Client: The target is an ATP-binding protein from Streptomycetaceae, with this sequence: MSFNVRAEDLGTVRDIVAAHLFWWRVDTGTAFRMLTVVNELLTNVLQHTSADADGCRMASLLLQKVPDGVTAIVRDQDPCPPVYASPDPLAEEGRGLMLLRALADDTSVSVTPAGKDVWVLIGTPEPIEHF

The starting design is a 69-residue minibinder: RIIRLYYVYQEEPSEEERREVRRIVDEFRRRHPEVDFEVELRYRGSPRIYRIARRYLAPDAEGFVEIEF

Here is the predicted structure of the unmutated complex.
């Protein structure tokens, strides 16, 4: 069991994401923001997986082009009881949420029995939400 | 090592859309020969659209891929 295997998975997944953003003609700025956010989200999943017992983990990423931009959903598919529900908020979720809010135009977190879903939207020229 | 790619469409994918998926997946297989890429094309109304896409697929999505690893 090795963190290198999971790091190599991140590289492959990042290449897949970049290729799809390019294929969908997402502008370079939006694509860079999305890649940065996805990298942070997936790194957080790997950190929790590394702290967990073996074999309980799958992760999913949904990438979606919409007229207003690009959305991503990262699902941490942990069939074990949720461990992130009791994290140190200063070290993990609190700081991760601040970074997501700085990079994404909108975010949402949903907790399910199967794990945690993090949704982000990165819009092209204009965020719809103001006020 | 298996990475699953689910391409989800509003309607049954056209031949052009199928060709584009094949092209991009062939490139992934060439660049990452150690990975076994399993690919499925699904569409809205298919009984198999129930993973993340059931909850999050936008009705106006112009492109959509679900990656499971």
């Amino acid at each position: 069991m090795s963190f290198n295997v999971r790091a190599e998975d991140l590289g492959t997944v990042r290449d897949i994401v970049a290729a799809h953003l390019f294929w969908w003609r997402v502008d370079t700025g939006t694509a860079f923001r999305m890649l940065t956010v996805v990298n942070e989200l997936l790194t957080n999943v790997l950190q929790h997986t590394s702290a967990d017992a073996d074999g309980c983990r799958m992760a999913s990423l949904l990438l979606q082009k919409v007229p207003d931009g690009v959305t991503a959903i990262v699902r941490d598919q942990d069939p074990c009881p949720p461990v992130y529900a009791s994290p140190d908020p200063l070290a993990e979720e609190g700081r991760g949420l601040m970074l997501l809010r700085a990079l994404a135009d909108d975010t949402s977190v949903s907790v399910t029995p199967a794990g945690k879903d993090v949704w982000v939207l990165i819009g092209t020229p204009e965020p719809i939400e103001h006020f | 090592r298996i990475i699953r790619l689910y391409y989800v469409y509003q309607e049954e994918p056209s031949e052009e859309e199928r060709r584009e998926v094949r092209r991009i997946v062939d490139e992934f297989r060439r660049r990452h020969p150690e990975v076994d890429f399993e690919v499925e094309l699904r569409y809205r109304g298919s009984p198999r659209i129930y993973r993340i896409a059931r909850r999050y697929l936008a009705p106006d999505a112009e492109g959509f891929v679900e990656i499971e690893f």

Consultant: All structures and effects on binding here are computed, not measured.

Client: Would A53M in the binder count as an affinity-maturing replacement?

Consultant: No, predicted affinity stays flat. Ala53, in a binder loop, hardly reaches the target's Leu62. The longer methionine rests against that leucine, and binder Leu57 joins it. Elsewhere, binder Ile24 loses its packing with target Ala19 and His20, as does binder His32 with target Asp15, so gains and losses may cancel. The starting design remains the current lead.

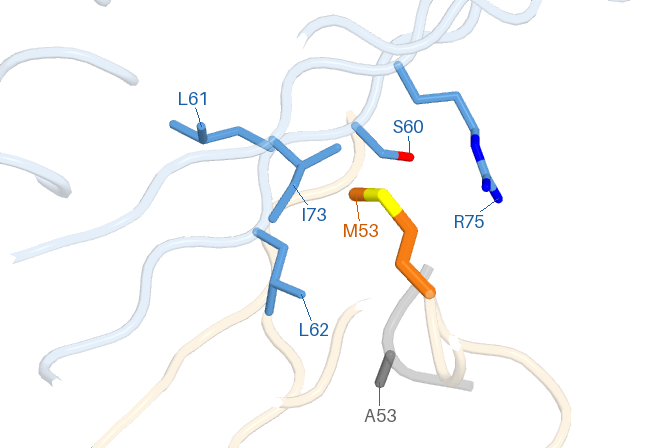
A53M beside target Ser60, Leu61, Leu62, Ile73 and Arg75, with the old side chain in gray, the new one in orange and target residues in blue. Throughout, dashed lines are the polar contacts of just the one model drawn; the discussion ignores those that don't recur across predictions.

Client: Does F64V make this a weaker binder?

Consultant: Not weaker; it is predicted to be stronger, in fact. Position 64 lies in the binder's third strand, which pairs with a target strand. Phenylalanine contacts target Leu62 and Gln64, whereas valine keeps only Gln64, and binder Glu66 now meets Leu62. A small, beta-branched side chain suits a strand and may relieve crowding here. This variant becomes the current lead.

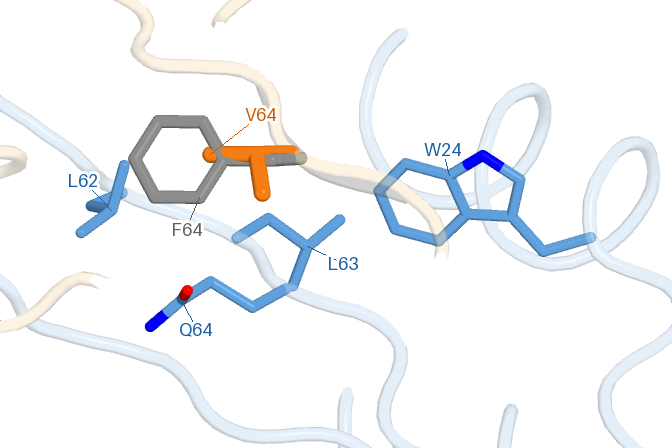
F64V with target Trp24, Leu62, Leu63 and Gln64.

Client: With Val64 in the binder, is A53M likely to harm binding?

Consultant: No, this time it is predicted to help. Methionine again turns a glancing touch on target Leu62 into hydrophobic packing, with binder Leu57 alongside. Binder Phe37 also gains contact with target Thr12, while binder Arg1, Ile3 and Ile52 lose packing with target Asp9, Ile16 and Leu62, respectively. Only position 64 separates the two A53M variants, so removing the phenylalanine may let methionine settle better around Leu62. The current lead now carries A53M/F64V.

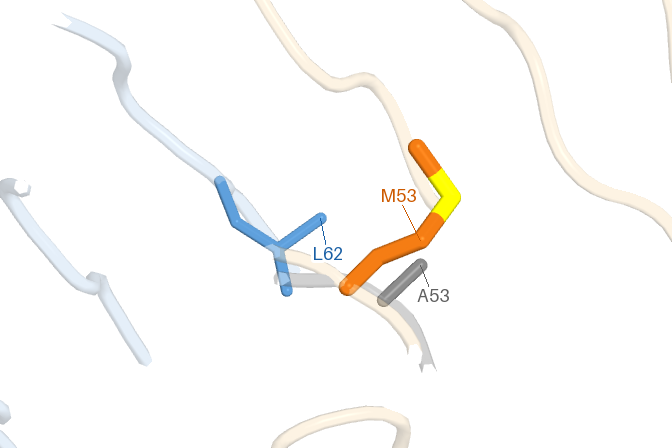
A53M beside target Leu62.

Client: After F69N, how well does the design bind?

Consultant: Less well than before, by prediction. Phe69 ends the binder's third strand, nestling among target Val5, Val13, Leu42 and Ala59 and forming a backbone hydrogen bond with Ala59. Asparagine loses that bond and only brushes target Asp9, Met58 and Ala59. It seems too small and polar for this hydrophobic pocket, so Phe69 stays.

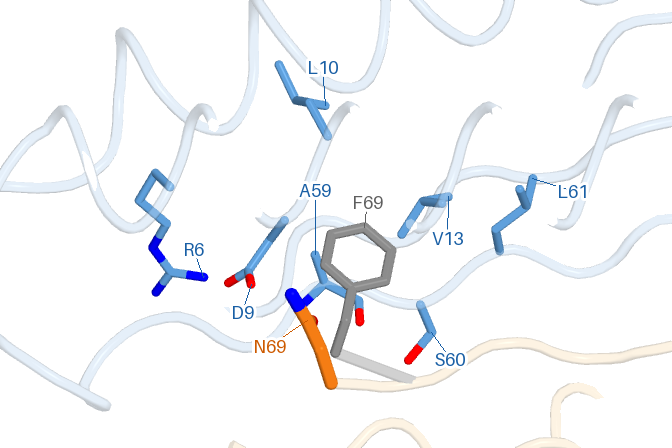
F69N with target Asp9, Leu10, Val13, Ala59 and their neighbors.

Client: Could you say whether the binder attaches better after R31E?

Consultant: No, it is expected to attach about as before. Arg31, on the binder's first helix, forms a salt bridge with target Asp15. Glutamate reverses the charge and finds no lasting partner, and binder His32 stops packing against Asp15. The bridge apparently contributes little, as is common when water competes for the charges. The current lead is unchanged.

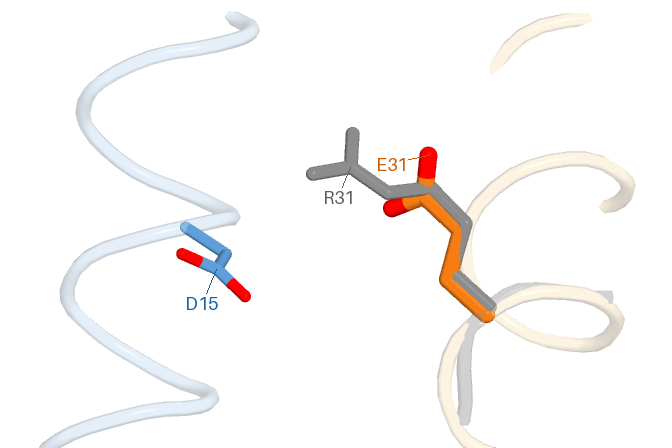
R31E beside target Asp15.

Client: E62P: good idea or bad idea for binding?

Consultant: Bad idea; predicted binding drops sharply. Glu62, at the start of the binder's third strand, holds target Lys65 through both a backbone hydrogen bond and a salt bridge, and leans on target Pro67. Proline, with neither a charge nor a backbone NH, keeps none of these. Binder Tyr56 also loses its hydrogen bonds to target Gln64 and Asp117, suggesting that the disturbance spreads into the preceding loop. Glu62 stays.

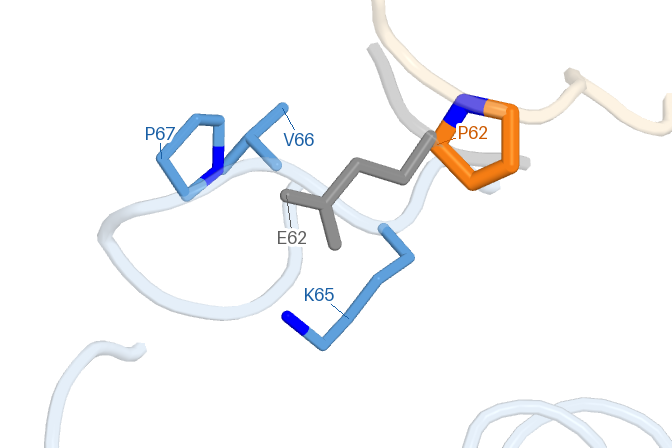
E62P with target Lys65, Val66 and Pro67.

Client: Would E68P mature affinity?

Consultant: No, it erodes predicted affinity. Glu68, near the other end of that binder strand, lies against target Met58. Proline gives this up and merely grazes target Ala59 and Ser60, while binder Phe37 loses target Thr12. The rigid ring probably fits poorly in a paired strand, and renewed contact between binder Ile3 and target Ile16 does not make up for it. The replacement is dropped.

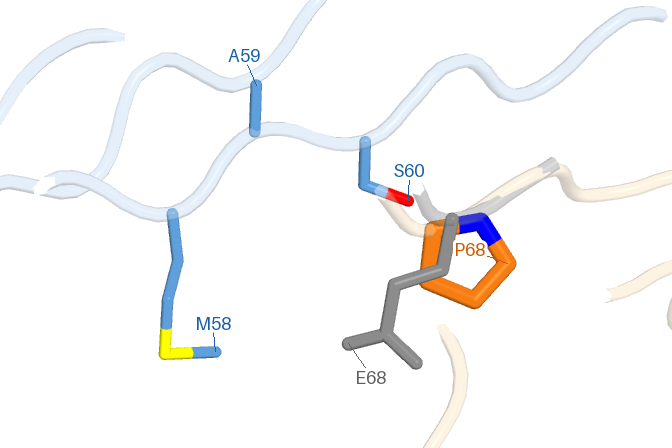
E68P with target Met58, Ala59 and Ser60.

Client: Can you tell me whether I3P weakens the binder?

Consultant: Yes, it is modelled as a weaker binder. Ile3, in the binder's first strand, sits against target Thr12, whereas proline makes only faint contact with target Asp9. The salt bridges from binder Arg1 to target Glu8 and from binder Arg31 to target Asp15 also go, though some new packing appears elsewhere. Proline may distort the strand and shift how the binder meets the target helix. Ile3 stays.

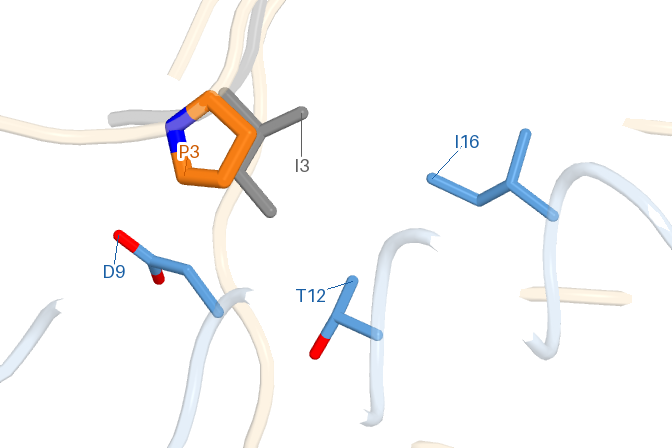
I3P with target Asp9, Thr12 and Ile16.

Client: Is A61K likely to be harmful?

Consultant: Yes, the predicted harm is large. In the loop just before the binder's third strand, alanine and lysine alike only skim target Gln64, Lys65 and Val66. There are small shifts elsewhere, including binder Phe69 losing target Val5, but the contacts do not explain so large a drop. The current lead keeps Ala61.

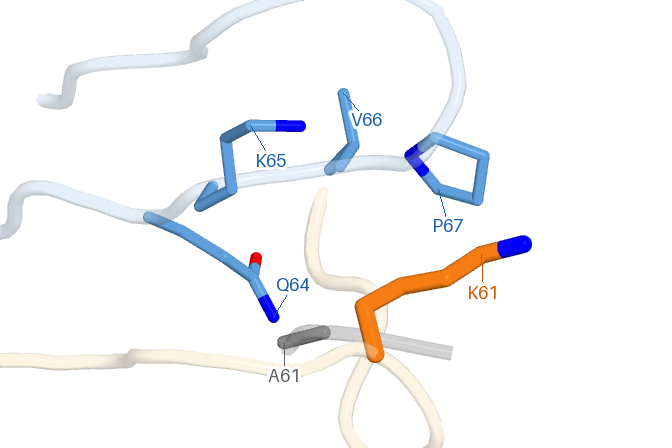
A61K with target Gln64, Lys65, Val66 and Pro67.

Client: How well does the design bind after E62M?

Consultant: Probably less well than the current lead, according to the prediction. Methionine preserves the backbone hydrogen bond with target Lys65 and the packing against target Pro67, but cannot form the salt bridge to Lys65. That points to a role for the negative charge. The loss is milder than with proline, which also breaks the backbone pairing. Binder Glu62 is retained.

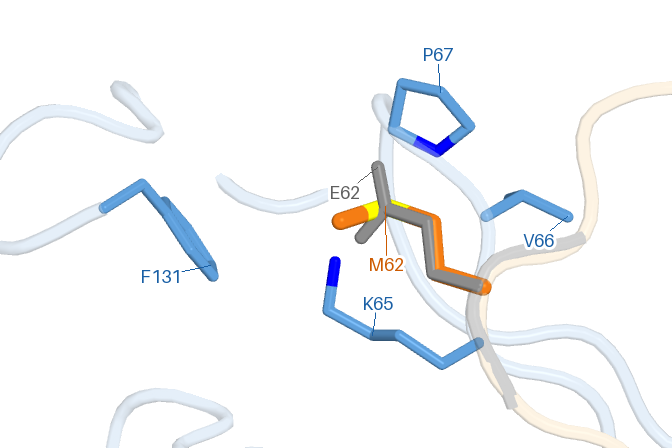
E62M with target Lys65, Val66, Pro67 and Phe131.

Client: After R1S, does the binder attach better than before?

Consultant: Yes, it is predicted to attach better. Arg1 opens the binder's first strand and forms salt bridges with target Glu8 and Asp9, but also brings its positive charge close to target Arg6. Serine trades all this for a hydrogen bond to Asp9, and binder Phe69 gains packing with target Leu10 and Ser60. Less repulsion, a better seated phenylalanine or both could account for the gain. The current lead becomes R1S/A53M/F64V.

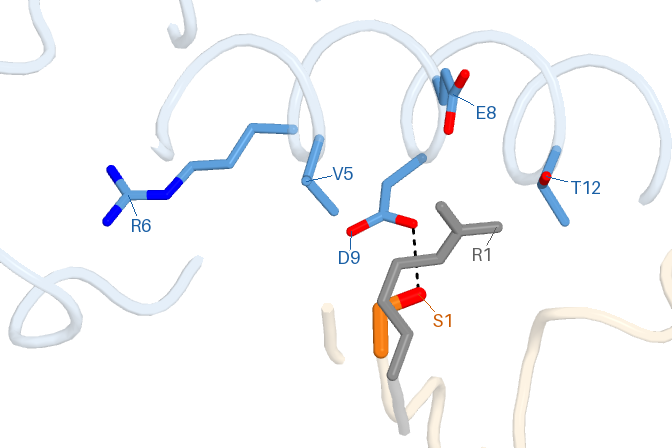
R1S with target Val5, Arg6, Glu8, Asp9 and Thr12.

Client: And F69Q, good or bad for binding?

Consultant: Bad; computed binding falls a long way. In the current lead, Phe69 contacts target Leu10, Val13, Leu42, Ala59 and Ser60. Glutamine reaches target Phe3 and Val13 but loses the rest, including the backbone bond to Ala59. Binder Ile67 and Glu68 also let go of target Val13 and Met58, respectively. As with asparagine, a polar amide seems a poor substitute for the aromatic ring, and Phe69 stays.

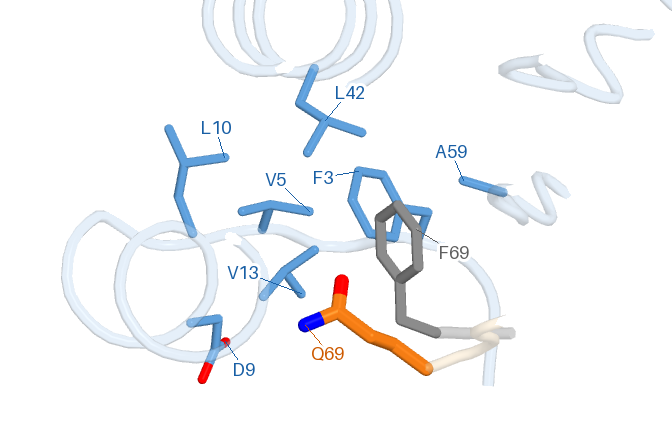
F69Q with target Phe3, Leu10, Val13, Leu42, Ala59 and their neighbors.

Client: Would R31K be considered affinity-maturing?

Consultant: No, modelled affinity stays level. Lysine keeps the salt bridge from the binder's helix to target Asp15, and no other contact changes. Since glutamate is also tolerated here, the position appears fairly indifferent to charge. The current lead keeps Arg31.

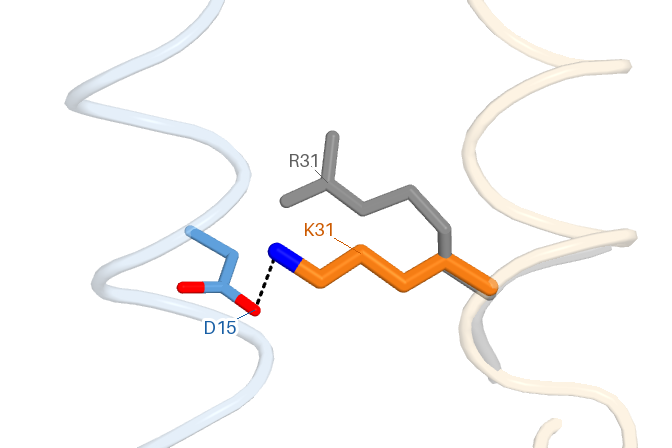
R31K beside target Asp15.

Client: I wonder whether M53P makes this a weaker binder.

Consultant: Yes, it is predicted to be weaker. In the current lead, Met53 stretches from its loop across target Ser60, Leu61, Leu62, Ile73 and Arg75. Proline retains only Arg75. Binder Ile52 picks up Ser60 and Leu61, and binder Arg51 gains a backbone hydrogen bond to Arg75, but these apparently cannot replace a long, flexible side chain covering the target's sheet. Met53 stays.

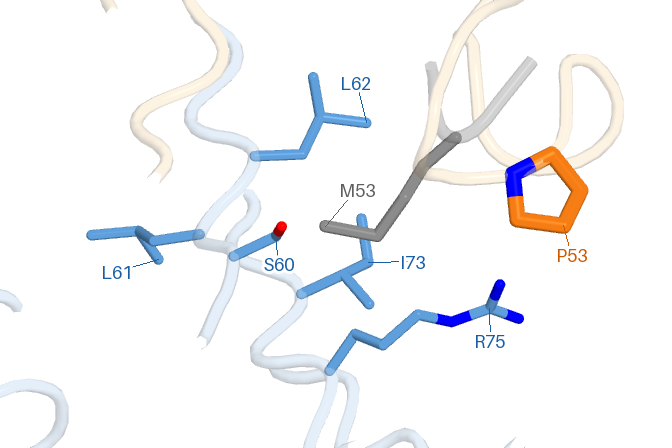
M53P with target Ser60, Leu61, Leu62, Ile73 and Arg75.

Client: Is V64W likely to hurt binding?

Consultant: Yes, it is expected to hurt a great deal. Tryptophan keeps valine's contact with target Gln64 and adds target Leu62, the same pattern phenylalanine shows. No lost contact explains the drop. Both aromatic residues fare worse than valine, however, which suggests that bulk is unwelcome at this point in the binder's strand, even when it touches more of the target. Val64 stays.

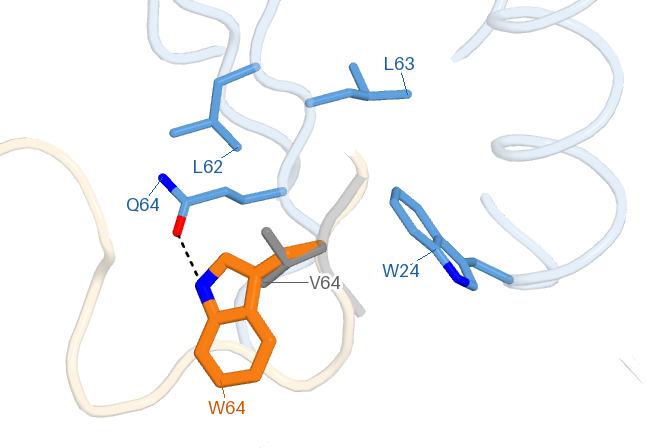
V64W with target Trp24, Leu62, Leu63 and Gln64.

Client: After L57Y, how well does the binder hold on?

Consultant: Less well than before, in the prediction. Leucine and tyrosine both reach target Leu62 from the binder's loop. With tyrosine, binder Met53 loses target Leu61, while binder Ile52 gains a backbone hydrogen bond to target Arg75. The larger ring may nudge the methionine out of its best position. The current lead keeps Leu57.

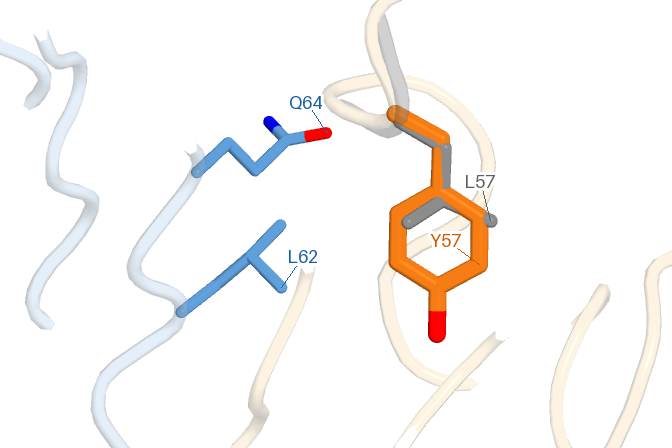
L57Y with target Leu62 and Gln64.

Client: Which design comes out best overall?

Consultant: The R1S/A53M/F64V variant, which is predicted to bind far better than the starting design and has a confidently modelled interface. Its sequence is: SIIRLYYVYQEEPSEEERREVRRIVDEFRRRHPEVDFEVELRYRGSPRIYRIMRRYLAPDAEGVVEIEF

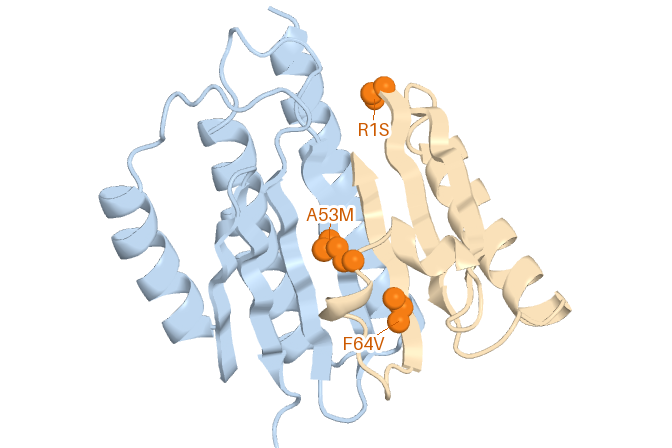
The whole final complex, with the target in pale blue, the binder in pale orange and the side chains changed by R1S/A53M/F64V as orange spheres.

Client: What does this target want from a binder?

Consultant: The predictions favor a binder strand, here residues 62 to 69, whose backbone pairs with target Ala59, Leu61, Leu63 and Lys65. At one end they prefer a negative Glu62 facing target Lys65, and at the other an aromatic Phe69 in the pocket lined by target Leu10, Val13 and Leu42. Around target Leu62, they favor a compact Val64 together with hydrophobic Met53 and Leu57 from the binder's loop, the methionine helping only once the valine is present.

Along the target helix, binder Ile3, Leu5, Ile24 and Phe28 supply hydrophobic packing, and binder Tyr7 and His32 add hydrogen bonds, though of these only Ile3 is varied here. A small, neutral serine is preferred to arginine at binder position 1, near target Arg6 and Asp9, while binder position 31 accepts either charge.

In the binder, the predictions disfavor proline at 3, 53, 62 and 68, polar amides at 69, bulky aromatics at 64, tyrosine at 57, lysine at 61 and loss of the negative charge at 62.